Nanobody substitutions against a TRM112-like protein

The target is the multifunctional methyltransferase subunit TRM112-like protein from Protostomia.

Target sequence: MKLLTHNFLSSRFLKNVTTGYPLKLTIEEKNVVEAEIDVNFLKNVMVKIDYAVLYEAAKSVGEDENLPSPNAIVDIDSLNEQQLKQLHRVLVCLDVVIGSLECPETGRIFPIRDGIPNLLVNEDEVS

Starting nanobody, numbered sequentially: QVQLQESGGGLVQAGGSLRLSCAASGNIFFIFIAGWYRQAPGKEREFVAAILGEDETAYADSVKGRFTISRDNAKNTVYLQMNSLKPEDTAVYYCASDTWEYWGQGTQVTVSS

All structures and outcomes here are computed, with the effect of each change inferred from how a model rates the predicted interface.

The first variant, F29D with I31N in CDR1, scores above the starting design and becomes the template. The binder's Phe29 lies against target Asn118 and Leu120, whereas Asp29 has no lasting partner, and position 31 has none before or after. Framework Phe47 gains a backbone hydrogen bond to target Asp38. Polar side chains may suit these positions if they face solvent, but the contacts do not clearly explain the gain.

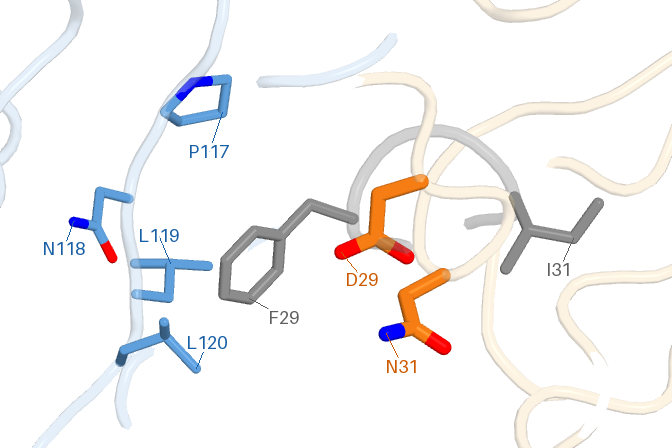
F29D and I31N near target Asn118 and Leu120, with old side chains in gray, new ones in orange and target residues in blue. Only one of the repeated predictions is pictured each time, with dashes for its possible hydrogen bonds; only those that persist from model to model count as bonds in the text.

F32A with L52R is expected to hurt badly, and the model cannot place this binder reliably. In the template, Phe32 of CDR1 covers target Thr5, Leu9 and Pro117, while Leu52 of CDR2 sits against target Phe8, Val45 and Lys48. Alanine gives up the ring, and arginine brings positive charge to a largely nonpolar patch beside a lysine. Either could be responsible.

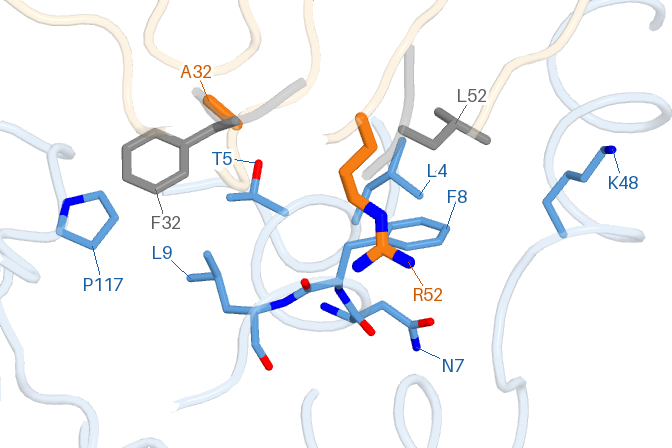
F32A and L52R overlaid on the template's pose, with target Phe8, Leu9, Lys48 and Pro117.

F32S with L52D also scores far below the template, again without a dependable pose. Aspartate could in principle pair with target Lys48, but both substitutions trade hydrophobic side chains for short polar ones. Since either charge at 52 fares poorly in these pairs, lost nonpolar packing is the simplest shared explanation.

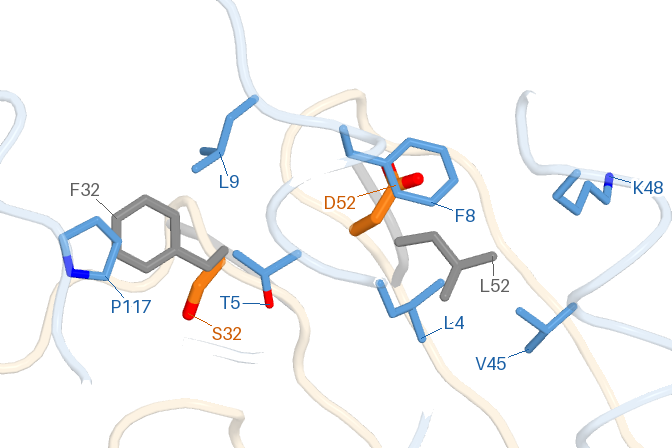
F32S and L52D overlaid on the template's pose, with target Phe8, Leu9, Val45 and Lys48.

Combining T57S and Y59N in CDR2 leaves the score about level, so the template stays. The binder's Thr57 and Tyr59 use their backbones to hydrogen bond with target Lys48 and Asn44, respectively, and the replacements only graze those residues. Neither bond appears essential in this setting.

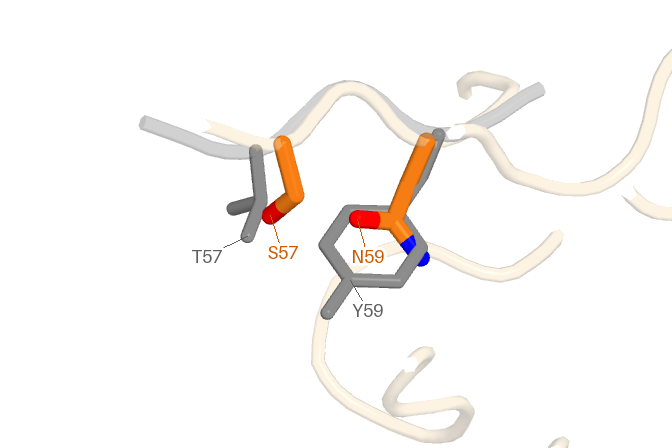
T57S and Y59N, with no target residue near enough to be drawn.

Y59T with D98G falls far below the template. Binder position 59 again loses its bond to target Asn44, and in CDR3 the hydrogen bond from Asp98 to target Thr5 disappears, leaving Gly98 without a regular partner. The previous variant tolerates the first loss, so suspicion falls on glycine, which removes a polar anchor and may loosen the loop.

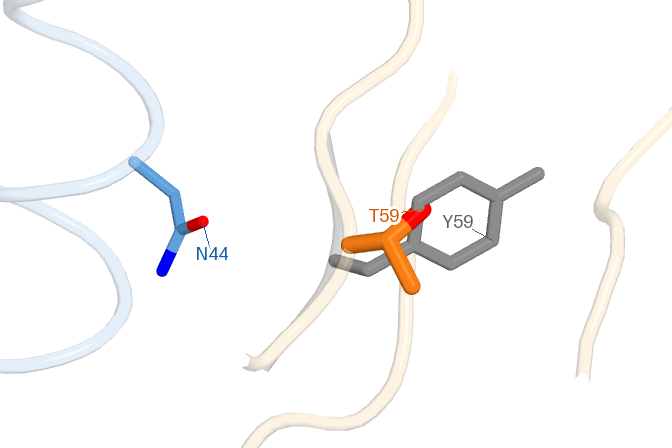
Y59T beside target Asn44.

I33V with T99V is expected to help, and both substitutions are carried forward. In CDR3, Thr99 only brushes target Lys2, but Val99 packs against Lys2, Leu4 and Val92 and forms a backbone hydrogen bond to Lys2, as does the neighboring Asp98. Valine has threonine's shape with a methyl replacing the hydroxyl, which plausibly suits this greasy surface. In CDR1, the smaller Val33 keeps target Leu4 and releases Thr5. The new contacts point to position 99, though it is not tested alone.

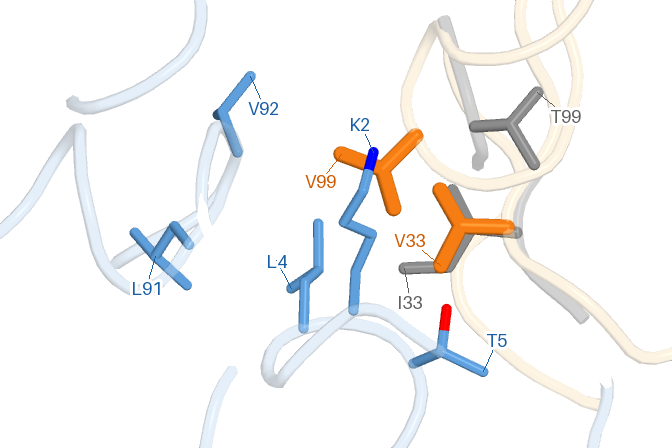
I33V and T99V, with the old binder overlaid on the new pose, near target Lys2, Leu4, Thr5 and Val92.

W100G with E101Q, both in CDR3, scores above the template and replaces it. The binder's Glu101 sits near the like-charged target Asp95, whereas neutral Gln101 hydrogen bonds to Asp95 and to the backbone of target Gly115. Gly100 gives up tryptophan's packing on target Phe41. Elsewhere, Phe32 reaches target Leu119, Leu52 exchanges target Val45 for Leu4, and framework Asp61 bonds to target Asn40, while Asp98 loses its new backbone bond. Relief of charge repulsion is a likely contributor, although the glycine may also let the binder settle differently.

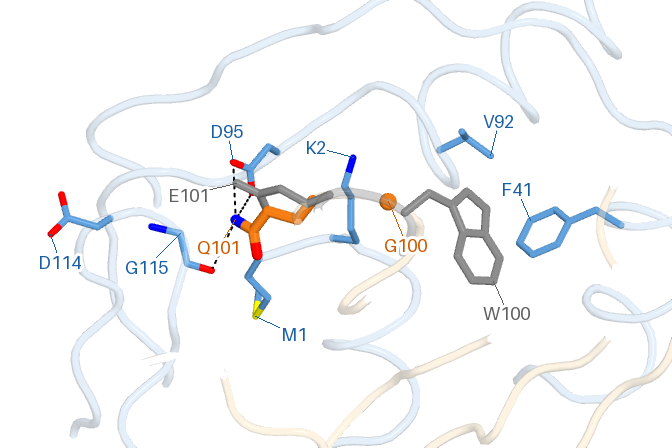
W100G and E101Q with target Phe41, Asp95 and Gly115.

E56Y with Y59K in CDR2 is expected to hurt considerably. Tyr56 keeps Glu56's contact with target Phe8 but cannot form its salt bridge to target Lys48, and the binder's Leu52 and Thr57 lose that lysine too. Lys59 retains the backbone bond to target Asn44. A bulky ring or an added positive charge may disturb how the whole loop sits against Lys48.

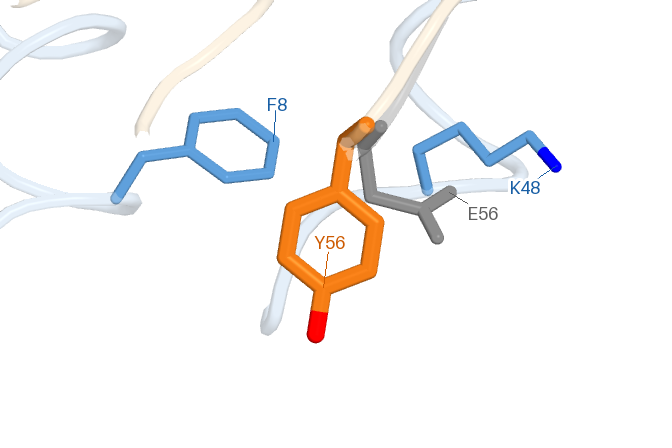
E56Y beside target Phe8 and Lys48.

A variant carrying L52F and Y59D scores far below the template. The binder's Phe52 still meets target Leu4 and Phe8 but trades Lys48 for Val45, and Asp59 hardly reaches target Asn44. Farther away, Asp61 loses its bonds to target Asn40 and Asn27 leaves target Ile116. Such scattered losses suggest a shifted binder, perhaps levered by the larger ring, so hydrophobicity alone may not suffice at 52.

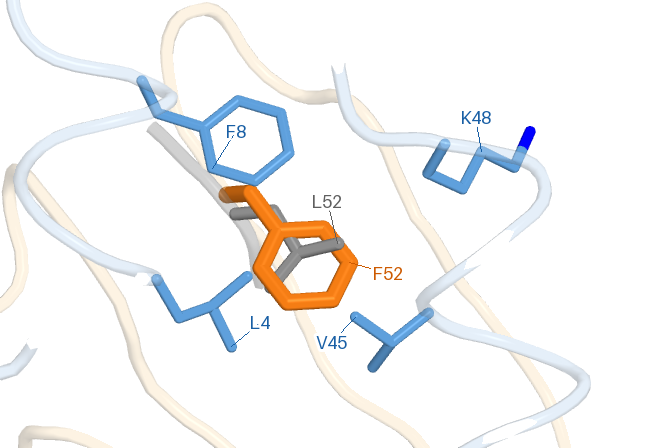
L52F among target Leu4, Phe8, Val45 and Lys48.

G53Y with T57I is expected to do substantial harm and yields no trustworthy pose. The template's Gly53, in CDR2, lightly touches target Phe8. Tyrosine may not fit there, or the turn may need backbone angles that favor glycine. Isoleucine could also disturb the backbone bond from binder position 57 to target Lys48.

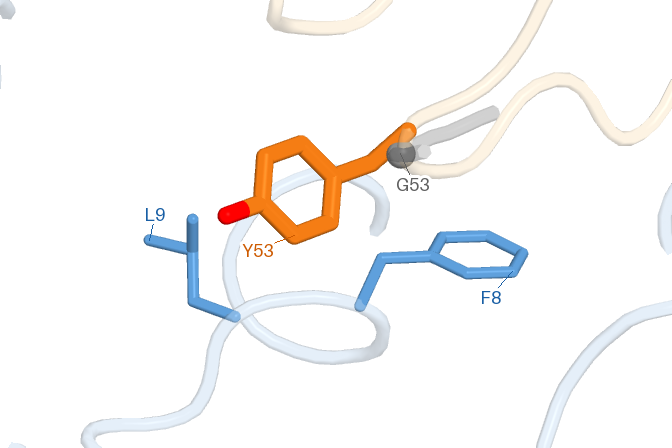
G53Y near target Phe8 and Leu9.

D98E with V99S scores below the template. The binder's Asp98 bonds to target Thr5 and to the backbone of Lys2, and the longer Glu98 keeps only the latter bond. Val99, which in this template packs on target Lys2, Leu4, Phe41 and Val92, becomes a serine that merely skims the patch. Gln101 also loses target Gly115. Both polar reach and nonpolar bulk seem to matter in CDR3.

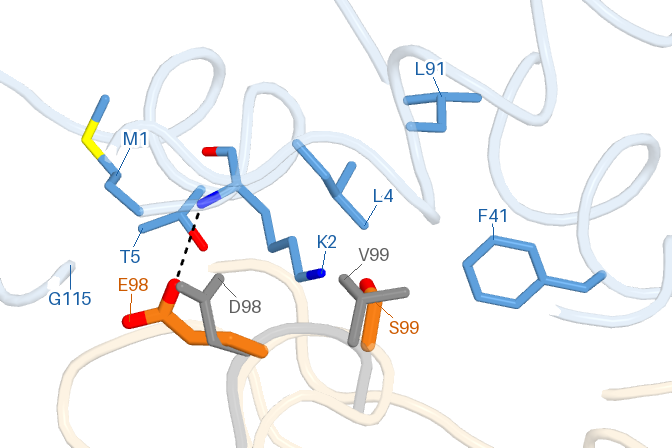
D98E and V99S with target Lys2, Leu4, Thr5 and Phe41.

G53L with Y59F lands far below the template, with no credible placement on the target. Phenylalanine removes only Tyr59's hydroxyl, and that residue bonds to target Asn44 through its backbone. The likelier cause is leucine, which adds bulk where the binder's Gly53 approaches target Phe8.

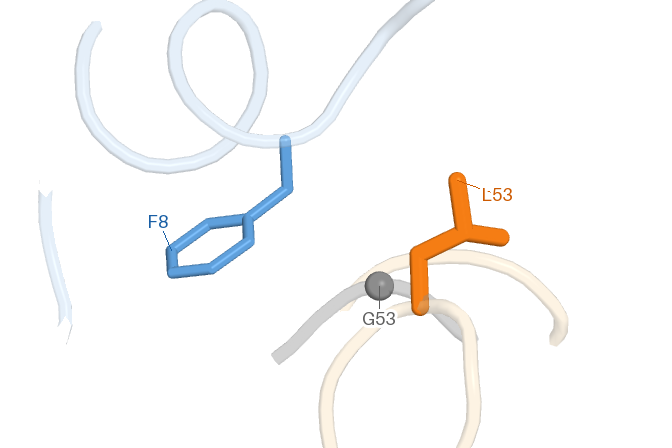
G53L overlaid on the template's pose, beside target Phe8.

Pairing V33A with D98E is expected to hurt markedly. The template's Val33 now rests on target Thr5, which alanine scarcely reaches. Glu98 this time keeps bonds to both target Lys2 and Thr5, yet Val99 loses target Val92 and Gln101 loses target Gly115. That last loss accompanies both Glu98 variants, hinting that the extra methylene displaces CDR3, while alanine may leave a gap.

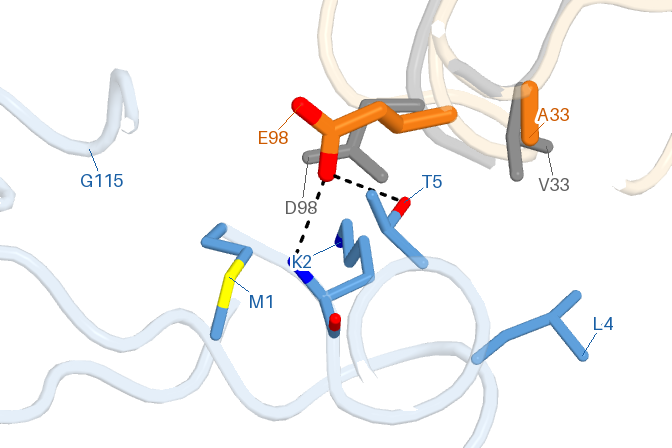
V33A and D98E near target Lys2, Thr5 and Gly115.

V33G with A58L scores far below the template, and the predicted pose is unreliable. Glycine removes the binder side chain that meets target Thr5. Ala58, in CDR2, lies just within reach of target Asn44, Val45 and Lys48, but that light contact need not mean there is room for leucine. A cavity, crowding or both could account for the result.

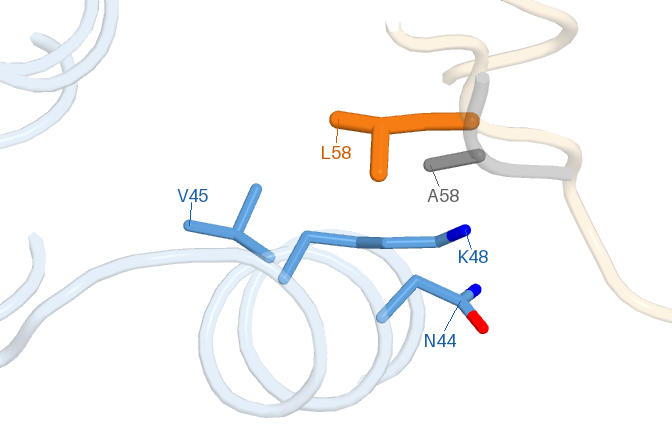
A58L facing target Asn44, Val45 and Lys48.

L52Y with Y59L is likewise expected to hurt severely, leaving no settled pose. Tyrosine puts a ring and a hydroxyl where the binder's Leu52 fits against target Leu4, Phe8 and Lys48. This agrees with the size limit suggested by phenylalanine, although leucine at binder position 59, beside target Asn44, may contribute.

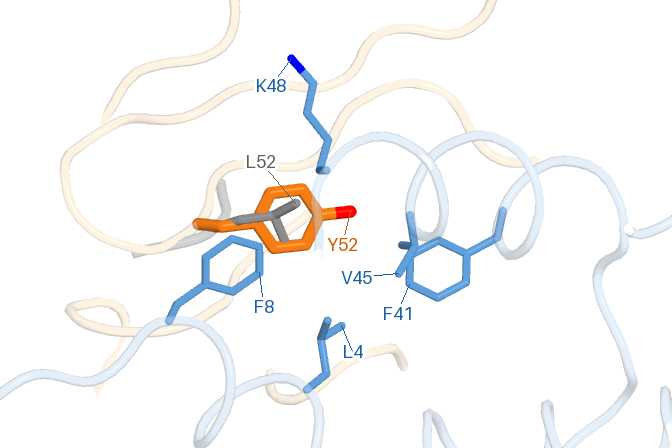
L52Y among target Leu4, Phe8, Val45 and Lys48.

L52W with G53I scores far below the template and cannot be placed with confidence. Both substitutions enlarge adjacent CDR2 residues that face target Phe8. The probable problem is too much volume against a helix with little freedom to move aside.

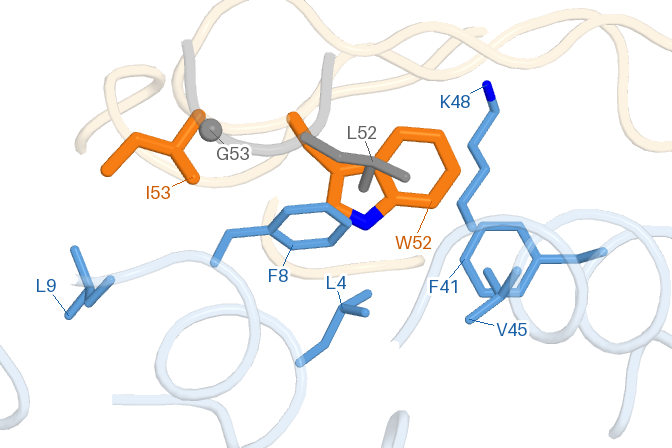
L52W and G53I with target Leu4, Phe8, Leu9 and Lys48.

G53I with D98V is expected to be strongly harmful, and its pose is also uncertain. Valine cannot make the side-chain hydrogen bonds that the binder's Asp98 offers target Lys2 and Thr5, and removing the negative charge near target Asp95 does not rescue the pair. Every variant replacing Gly53 loses a reliable pose, so isoleucine alone might be enough.

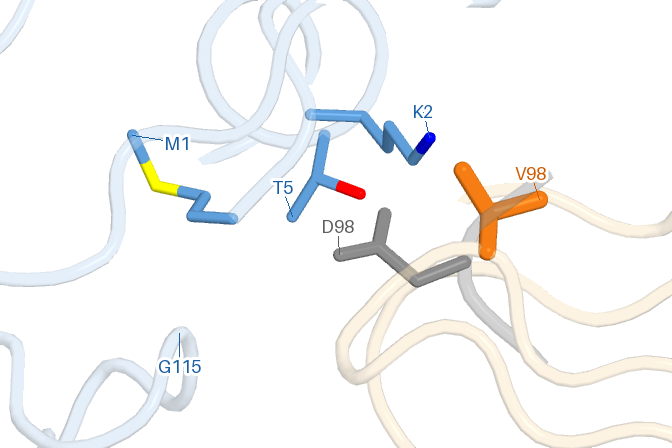
D98V overlaid on the template's pose, near target Lys2 and Thr5.

E56N with Y102H scores about the same as the template and is not adopted. Asn56 stays on target Phe8 without the salt bridge to Lys48, and in CDR3, His102 drops tyrosine's faint contact with target Asp114 and Ile116. The salt bridge therefore looks dispensable, and its loss alone probably does not explain the earlier result for E56Y with Y59K.

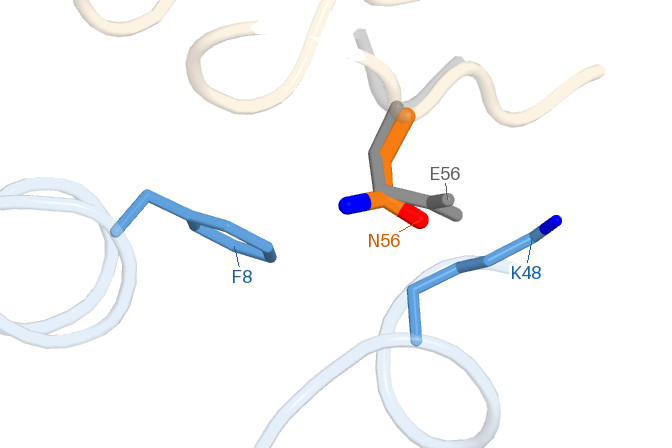
E56N beside target Phe8 and Lys48.

F32I with V33D is expected to hurt greatly. The binder's Phe32 spans target Thr5, Leu9, Pro117 and Leu119, whereas isoleucine reaches only Leu9. Asp33 makes little contact with target Thr5, and Leu52 loses target Leu4 and Lys48. A branched side chain seems a poor substitute for the broad ring, and partly burying a charge at 33 may add to the cost.

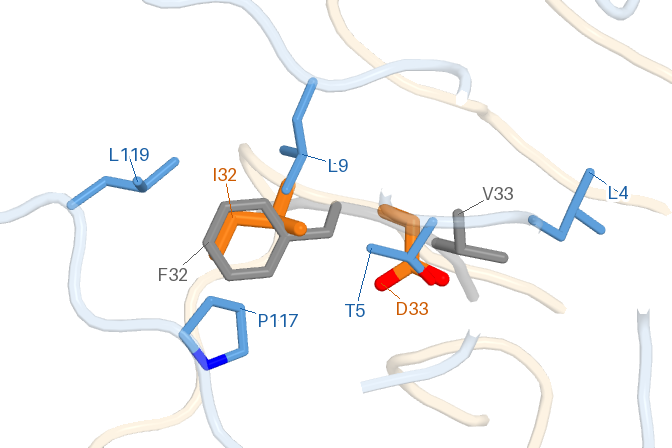
F32I and V33D with target Thr5, Leu9, Pro117 and Leu119.

The best design overall carries F29D, I31N, I33V, T99V, W100G and E101Q. It scores far above the starting nanobody and has a confidently predicted interface.

Final sequence: QVQLQESGGGLVQAGGSLRLSCAASGNIDFNFVAGWYRQAPGKEREFVAAILGEDETAYADSVKGRFTISRDNAKNTVYLQMNSLKPEDTAVYYCASDVGQYWGQGTQVTVSS

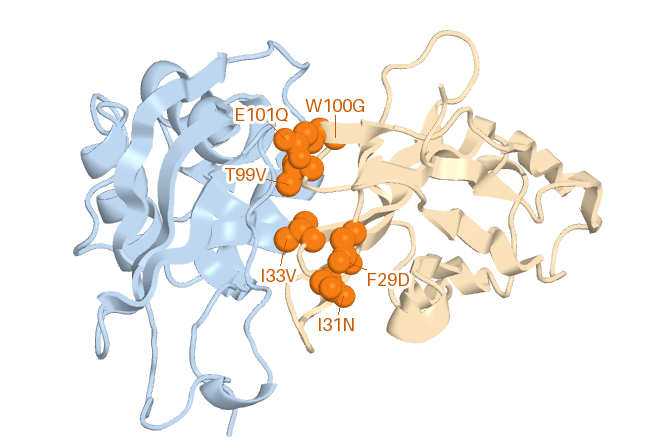
The final complex, with the target in pale blue, the binder in pale orange and side chains that differ from the start as orange spheres.

The predictions favor a binder that covers the target's Leu4, Thr5, Phe8, Leu9 and Phe41 with well-sized nonpolar side chains. That means a broad aromatic ring at binder position 32, valine at 33 and 99, and leucine at 52, with glycine at 53 and probably a small residue at 58. Beside this core they favor a short hydrogen-bonding aspartate at 98 for target Lys2 and Thr5, and neutral glutamine at 101 for target Asp95 and Gly115. Framework Phe47 and Asp61 extend the modelled interface to target Asp38, Asn40, Phe41 and Asn44, though neither is varied.

Large hydrophobic residues at binder positions 29, 31 and 100 appear unnecessary, and 56, 57, 59 and 102 tolerate certain polar replacements. The predictions disfavor charge or aromatic bulk at 52, bulky side chains at 53, a smaller or charged residue at 33, replacement of Phe32 or Asp98, and an acidic residue at 101. Because every variant changes two residues, these preferences are inferences from pairs.